Mutating a nanobody against CutA

The surface this nanobody covers on CutA, a bacterial divalent-cation tolerance protein, spans strands bearing aromatic and acidic side chains, the end of a helix, and the loop that follows it. Every structure and outcome here is a computed prediction about the interface, with no experiment behind it.

Target sequence: MKKNLYQLVLTTCPDSASAERIARALVTDRLAACVNILPIAQSIYVWKGKVESAAEQLLLIKSRTRAFGAIEKRVLGLHPYELPELIAVPITDGLADYLSWLRNPDKTR

Starting nanobody: QLQLVESGGGLVQAGGSLRLSCTASGRSFPMGWFRQGPGKEREFVARIRDINKIKYYADSVKGRFTISRDNAKNTLYLQMNSLKSEDTAVYYCAAQPGTLKVLRSYYDSWGKGTRVTVSS

Predicted complex (target, then binder):
């Protein structure tokens, strides 16, 4: 339980404007230390019995695990989709100095 | 080809009830109701989210109007109770694309409207 202090939260956006708006809001609010935006993603999924696809941008949100509720609230306020993808996976290990920075990005070592 | 067929409008006395229906024959499905009163801009009335069926209402109609949806018939309903003269308007059905990745509050088609007149 205590090894999972950090998480990677994934969400997908329909365009760069929405992806950037969400990423900047999360970092500005200190809900995430870093957000990577992968500008080319294809999502393939089933909806109402049909296979559909969409071109999207993937956000990789690096944060403390305890921030998930606040991240969820902020994302739901900004995300353009009716049902946005928002899932978390634990960060099980990492470079110690990098994880220290994730915990408190305003602090100089 | 998408077609939205609205019905149920008419003349009704204040305090009365009407039920509006909207059926779509295409890939889009009706999700919301809007209205435009005399000399006013079109305003939101109610919508229902497909995925979790959460319903949203304008403050002016809360407690009096109920939105519902029959997925098998691809039909959206608006039960209007305790009607007031200020509810007089043309009511429009709005449809969303039939896809999971639909933008919030995006509607790709609109019905021609059904007139509701509430007399005192």
């Amino acid at each position: 339980m205590k090894k999972n202090l950090y998480q990677l939260v994934l969400t997908t956006c329909p365009d760069s404007a929405s992806a950037e708006r969400i990423a900047r809001a999360l970092v500005t609010d200190r809900l995430a230390a870093c957000v990577n935006i992968l500008p080319i993603a294809q999502s393939i999924y089933v909806w109402k019995g049909k296979v559909e696809s969409a071109a999207e941008q993937l956000l990789l949100i690096k944060s403390r695990t305890r921030a998930f509720g606040a991240i969820e609230k902020r994302v739901l306020g900004l995300h353009p989709y009716e049902l946005p993808e928002l899932i978390a996976v634990p960060i099980t290990d990492g470079l110690a100095d990098y994880l220290s920075w994730l915990r408190n990005p305003d602090k100089t070592r | 080809q998408l077609q939205l067929v609205e019905s149920g409008g008419g003349l009704v006395q204040a305090g009365g009830s009407l039920r509006l229906s909207c059926t779509a024959s295409g890939r889009s499905f009706p999700m919301g109701w809007f209205r435009q009163g005399p000399g006013k801009e079109r305003e939101f009335v109610a919508r229902i989210r497909d995925i979790n069926k959460i319903k949203y209402y304008a403050d002016s109609v809360k407690g009096r109007f109920t939105i519902s949806r029959d997925n098998a018939k691809n039909t959206l309903y608006l039960q209007m109770n305790s009607l007031k003269s200020e509810d007089t308007a043309v009511y429009y059905c709005a449809a969303q694309p039939g896809t999971l990745k639909v933008l919030r509050s995006y509607y790709d088609s609109w019905g021609k409207g059904t007139r509701v007149t509430v007399s005192s």

Residues are numbered sequentially along each chain, not by an antibody scheme. In the starting model, residues 99 to 104 of the binder's third complementarity-determining region (CDR3) run from the target's strands to its loop. Around CDR2, binder Arg47 and Arg49 form salt bridges with that loop's Glu82. Each mutant is made from the best design so far, called the template, and is judged against it.

The first mutant has arginine in place of Lys101 in CDR3. Its predicted affinity is diminished versus the template. The lysine lies against target Tyr45, Ala54 and Tyr81 and forms a salt bridge with Glu56. Arginine keeps the charge, yet the mutant has no reliable bound position, so its broader tip may fit poorly in this arrangement.

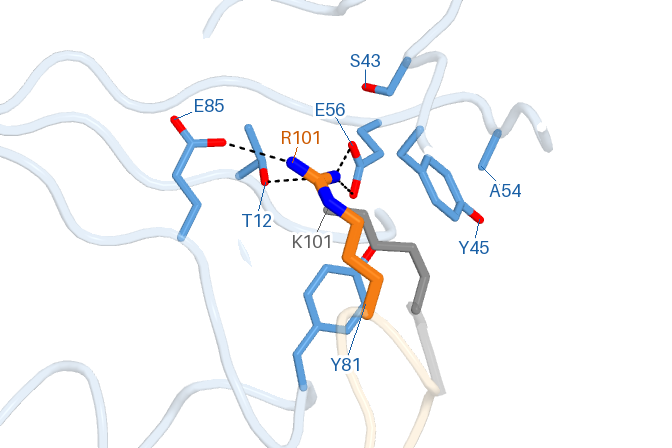
Arginine (orange) in place of binder Lys101 (gray), with target residues including Tyr45, Glu56 and Tyr81 in blue. Throughout, dashed lines are the polar contacts of just the one model drawn; the text follows the consensus of the predictions, so the two can differ.

The binder with proline in place of Thr99 and serine in place of Val102, both in CDR3, is a weaker predicted hit than the template. Thr99 hydrogen-bonds to target Tyr45 and Glu52, while Val102 rests against Glu82 and pairs with its backbone. The mutant cannot be placed with confidence, and this comparison cannot separate the two mutations.

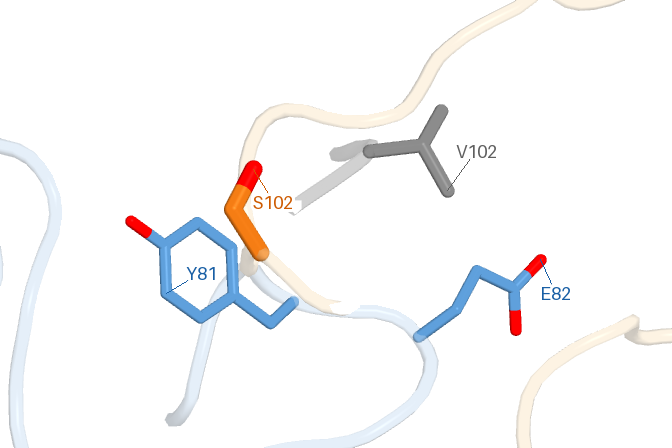
Serine in place of binder Val102, overlaid on the template's pose beside target Tyr81 and Glu82.

With glutamate in place of Asp50 in CDR2 and aspartate in place of Val102, predicted binding falls. Asp50 forms a salt bridge with target Lys48, and the mutant's pose is too uncertain to show whether glutamate keeps it. An aspartate beside target Glu82 could be repelled, though either mutation may be responsible.

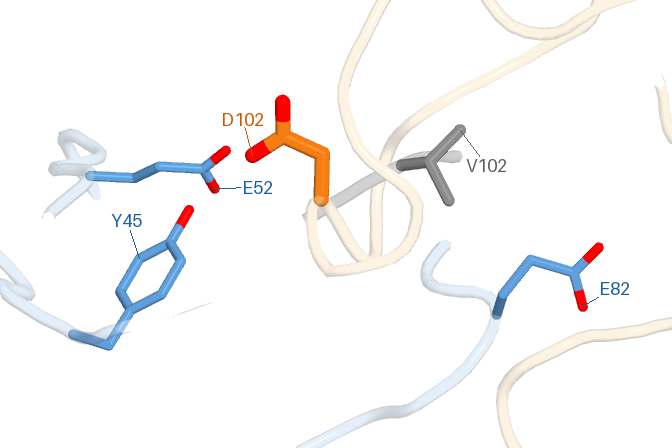
Aspartate in place of binder Val102, laid onto the template's pose with target Tyr45, Glu52 and Glu82.

Next comes tryptophan in place of Arg104 in CDR3, and the prediction, in a word, is worse. The arginine hydrogen-bonds to the backbone of target Leu76 and His79, where the helix ends. A rigid indole probably cannot reproduce that pattern, and no dependable complex emerges.

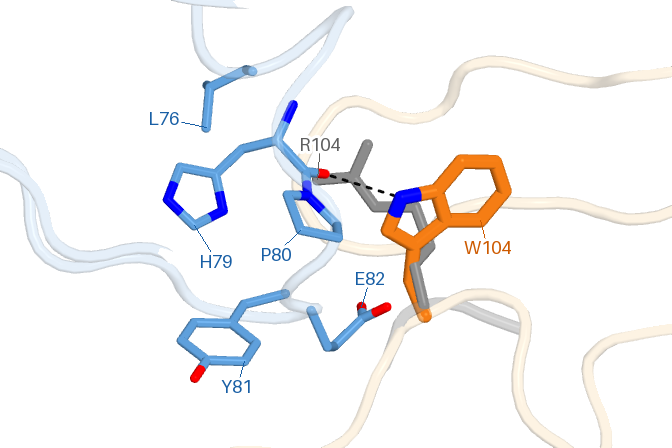
Tryptophan in place of binder Arg104, near target Leu76, His79 and Pro80.

If glutamate in place of Lys101 is tested, it is expected to come out behind the template. The mutation puts a negative charge where the lysine pairs with target Glu56. Repulsion is a reasonable inference, although the model gives no settled pose in which to see it.

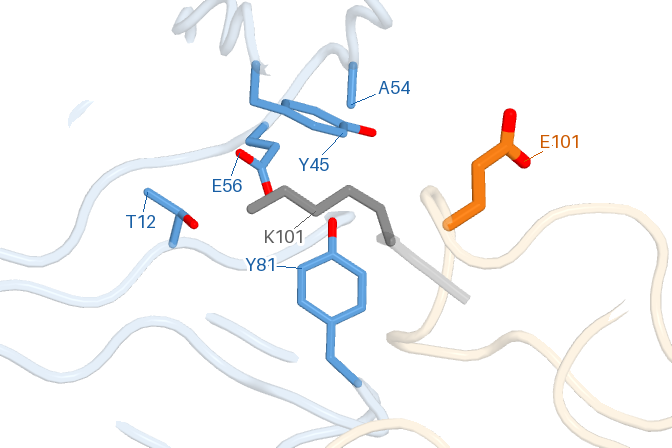
Glutamate in place of binder Lys101, overlaid on the template's pose with target Tyr45, Glu56 and Tyr81.

In the mutant with tryptophan in place of Lys101, predicted recognition of the target is poorer than in the template. Target Tyr45 and Tyr81 might seem good company for an aromatic ring, but tryptophan is bulky and has no charge to offer Glu56. The binder's placement becomes uncertain.

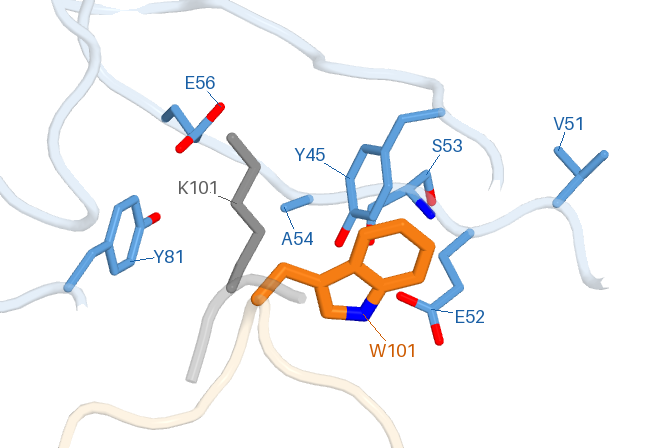
Tryptophan in place of binder Lys101, laid onto the template's pose among target Tyr45, Ala54, Glu56 and Tyr81.

For asparagine in place of Asp50 together with glutamate in place of Arg104, computed affinity is diminished. The first mutation removes the charge that pairs with target Lys48. The second brings an acid toward backbone carbonyls and Glu82, where arginine supplies hydrogen-bond donors. Either could explain why no convincing pose is found.

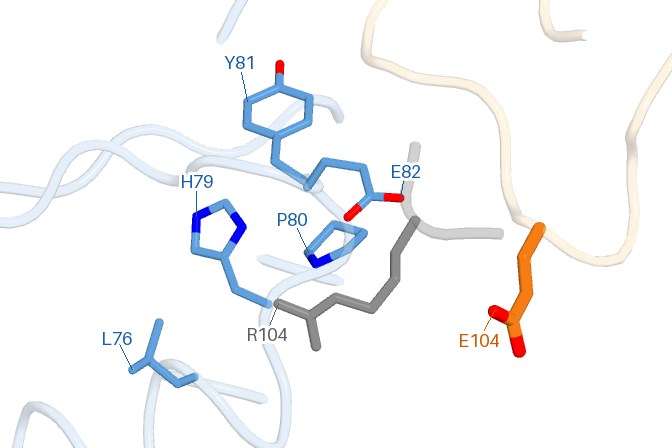
Glutamate in place of binder Arg104, overlaid on the template's pose near target Leu76, His79 and Glu82.

The binder with tyrosine in place of Arg49 and asparagine in place of Thr99 is predicted to be a weaker hit. Arg49 engages both the charge and the backbone of target Glu82, and tyrosine cannot make that salt bridge. The hydrogen bonds of Thr99 are also at stake, and without a trustworthy pose the loss cannot be apportioned.

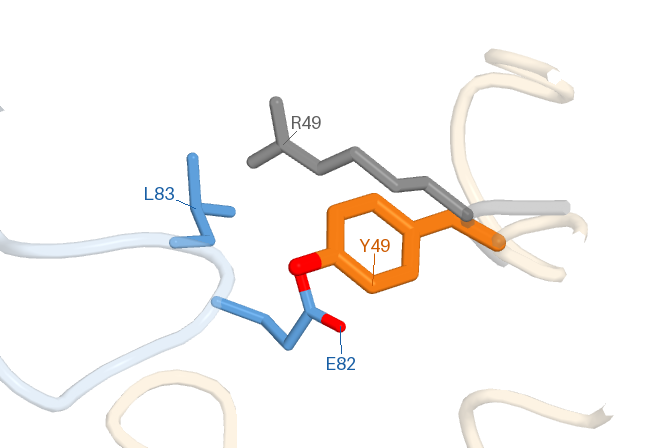
Tyrosine in place of binder Arg49, laid onto the template's pose beside target Glu82 and Leu83.

With threonine in place of Lys101, modelled binding falls, and the complex is poorly defined. Short, branched and neutral, threonine probably can neither follow the lysine's path along target Tyr45 and Tyr81 nor reach Glu56.

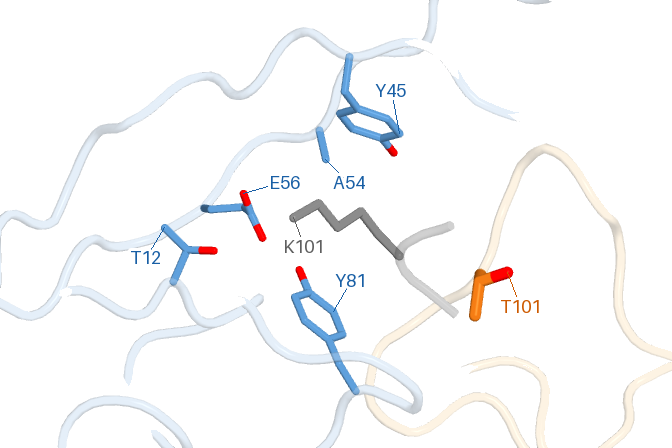
Threonine in place of binder Lys101, overlaid on the template's pose with target Tyr45, Glu56 and Tyr81.

For asparagine in place of Thr99 on its own, the one-word prediction is worse. This mutation is enough to unsettle the pose even with binder Arg49 intact. Asparagine is polar too, but its amide may not meet target Tyr45 and Glu52 at the distances and angles that suit threonine's hydroxyl.

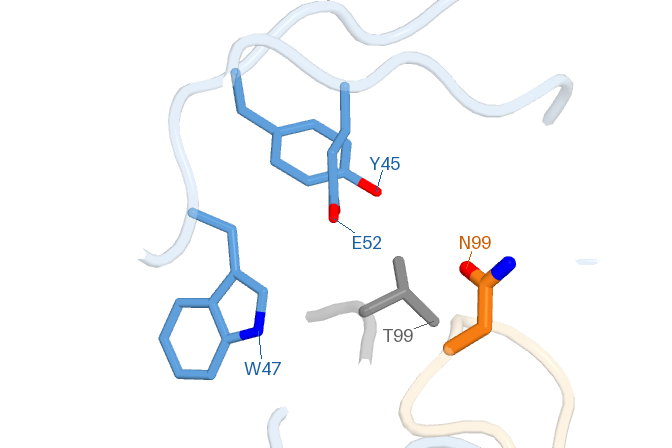
Asparagine in place of binder Thr99, laid onto the template's pose with target Tyr45, Trp47 and Glu52.

Tested alone, serine in place of Val102 is expected to finish behind the template. Serine could in principle keep the main-chain hydrogen bond with target Glu82, yet no reliable pose remains. Valine's side chain therefore seems to matter, perhaps through nonpolar contact or by favoring an extended backbone.

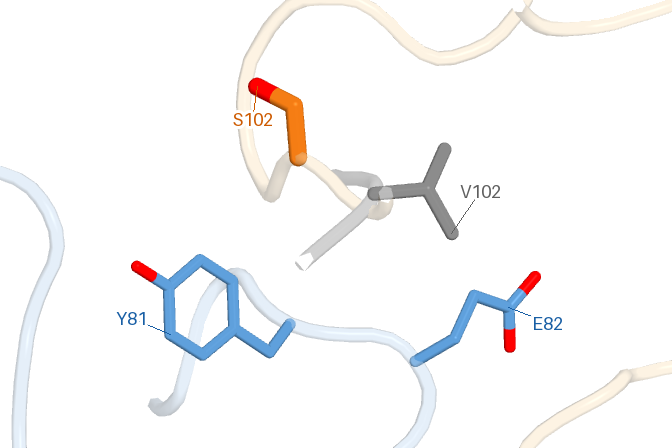
Serine in place of binder Val102, superimposed on the template's pose near target Tyr81 and Glu82.

In the mutant with leucine in place of Arg104, computed recognition is poorer than in the template. Leucine's side chain has no donors for the backbone of target Leu76 and His79, which may be why the binder finds no clear position.

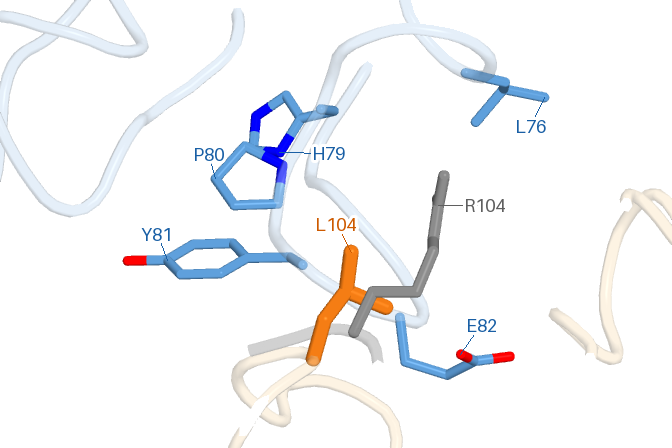
Leucine in place of binder Arg104, with target Leu76, His79, Pro80 and Glu82.

The next mutant carries tryptophan in place of Asp50 and proline in place of Leu100 in CDR3. Its predicted affinity is improved over the template. The pose shifts, and position 50 trades its salt bridge with target Lys48 for a hydrogen bond from its backbone to Glu82. Whereas Leu100 lies against target Tyr45 and Trp47 and bonds through its backbone to Glu52, Pro100 rests on Leu83.

Other residues follow. Binder Arg49 gains hydrogen bonds to the backbone of target Leu76 and Tyr81, and binder Ile51 moves from target Trp47 to Leu76. Binder Thr99 lets go of target Glu52, and binder Arg27 is no longer near the like charge of target Lys50. The benefit plausibly comes from this whole reseating, and neither mutation can be credited alone. Both enter the template.

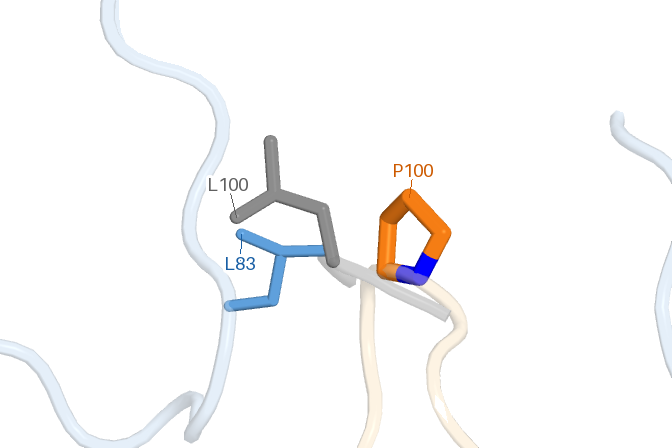
Proline in place of binder Leu100 beside target Leu83, with the old binder laid onto the new pose.

On this template, the binder with leucine in place of Arg104 is a weaker predicted hit. Leucine keeps the main-chain bond with target Pro80 and touches Pro80, Tyr81 and Glu82, but the side-chain bond to the His79 backbone is gone. Binder Arg49 also loses its salt bridge with target Glu82. A new contact between binder Asn52 and target Leu76 apparently does not repay these polar losses.

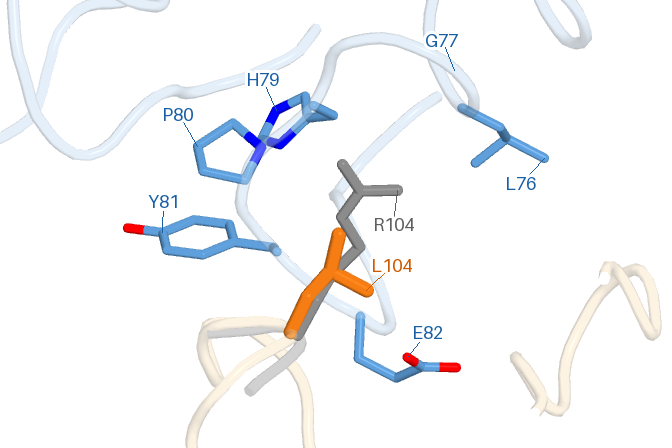
Leucine in place of binder Arg104, among target His79, Pro80, Tyr81 and Glu82.

With arginine in place of Lys101 on the same template, predicted binding rises. Arginine keeps the salt bridge with target Glu56 and the contact with Tyr45 and Tyr81, while giving up a hydrogen bond that lysine makes to Thr12 in this pose. The contacts do not explain the gain. Since the same mutation hurts the starting design, its value seems to depend on how the loop is seated. Arg101 joins the template.

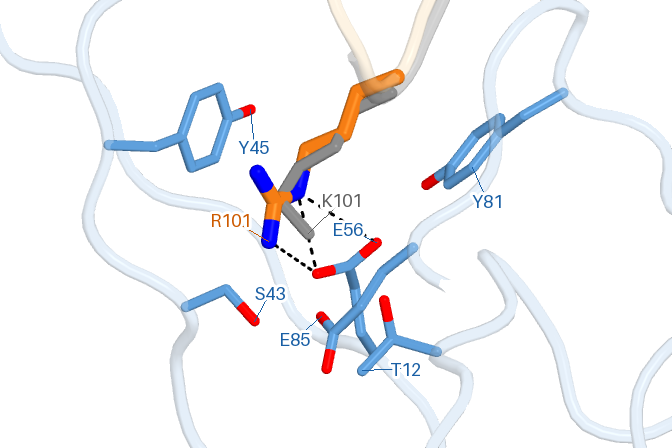
Arginine in place of binder Lys101, with target Thr12, Tyr45, Glu56 and Tyr81.

Tryptophan in place of Arg104 is now tried on the updated template, and the computed verdict is, in a word, worse. The main-chain bond with target Pro80 survives, and the indole leans on that proline. However, the hydrogen bond to the target's His79 backbone disappears, along with contact with Tyr81 and Glu82. The site appears to value well-placed donors over bulk.

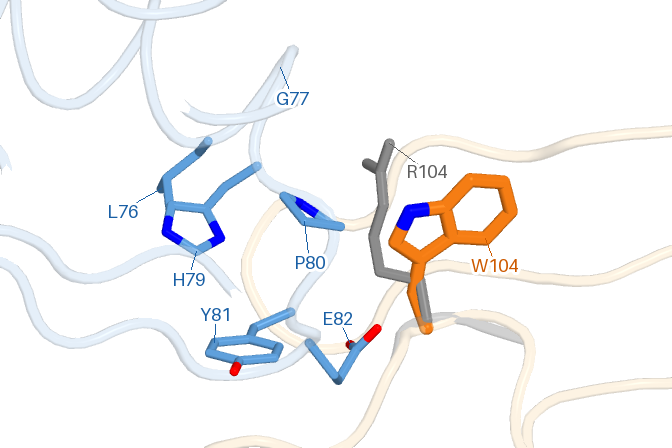
Tryptophan in place of binder Arg104, beside target His79, Pro80, Tyr81 and Glu82.

If serine in place of Pro100 is tested, it is predicted to come out far behind the template. Proline sits against target Leu83, whereas the serine mutant has no credible docked position. A small polar residue probably sacrifices both that nonpolar contact and the restraint that proline's ring puts on CDR3.

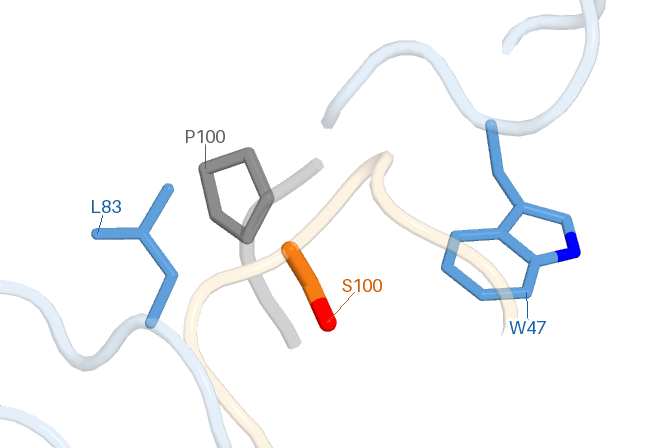
Serine in place of binder Pro100, overlaid on the template's pose with target Trp47 and Leu83.

In the mutant with serine in place of Pro30, in CDR1, predicted recognition is greatly improved over the template. This proline makes no consistent contact with the target, while serine touches Glu82 and hydrogen-bonds to it. Binder Arg104 also adjusts, gaining a bond to the backbone of target Gly77 and losing contact with Tyr81 and Glu82. The added hydrogen bonds are a likely source of the gain, and Ser30 is carried forward.

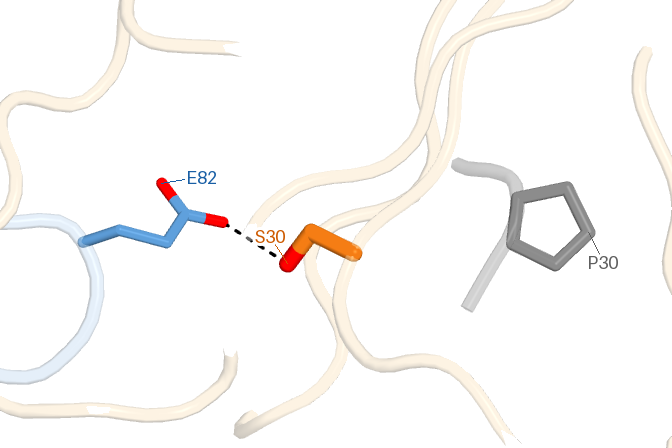
Serine in place of binder Pro30 beside target Glu82, with the old binder laid onto the new pose.

For tyrosine in place of Ile51 and methionine in place of Asn52, both in CDR2, predicted affinity is diminished versus the template. Tyrosine keeps isoleucine's contact with target Leu76 and extends to Glu72. Asn52 only grazes Leu76, and methionine finds no lasting partner. These contacts leave the decline unexplained, and neither mutation is kept.

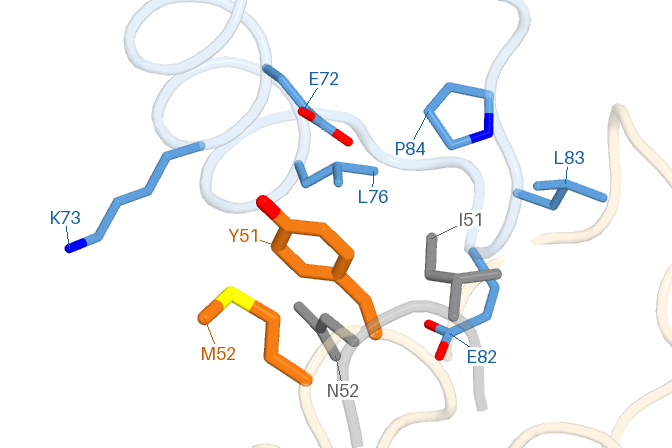
Tyrosine and methionine in place of binder Ile51 and Asn52, with target residues including Glu72, Lys73 and Leu76.

The best design overall has serine in place of Pro30, tryptophan in place of Asp50, proline in place of Leu100 and arginine in place of Lys101. It is predicted to be far better than the starting nanobody, although confidence in its modelled interface is moderate.

Final nanobody: QLQLVESGGGLVQAGGSLRLSCTASGRSFSMGWFRQGPGKEREFVARIRWINKIKYYADSVKGRFTISRDNAKNTLYLQMNSLKSEDTAVYYCAAQPGTPRVLRSYYDSWGKGTRVTVSS

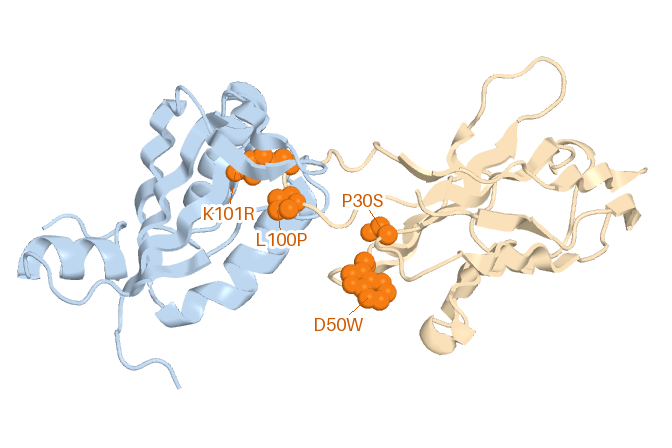
The whole final complex, with the target in pale blue, the binder in pale orange and the side chains that differ from the start as orange spheres.

The predictions favor a binder that surrounds target Glu82 with positive charge and hydrogen bonds. Binder Arg47 and Arg49 supply salt bridges, Ser30 adds a small polar partner, Val102 pairs backbone to backbone, and Phe29 and Gln96 press alongside. At the end of the target's helix, they favor arginine at binder position 104, bonding to the backbone of Leu76, Gly77 and His79. Position 101 calls for a long, positive side chain that lies along target Tyr45 and Tyr81 and reaches Glu56, with lysine preferred in the starting pose and arginine in the shifted one.

Nonpolar contacts complete the fit: binder Pro100 on target Leu83, Ile51 on Leu76, Val102 on Trp47, and Leu103 on Pro80 and Tyr81. Binder Trp50 arrives with Pro100 but shows no steady contact in the final model, so its own role is unresolved. The predictions disfavor acidic or neutral replacements at 101, hydrophobic ones at 104, serine at 100 and, on the starting design, serine at 102 or asparagine at 99. They also favor revisiting a conservative mutation once the pose has moved.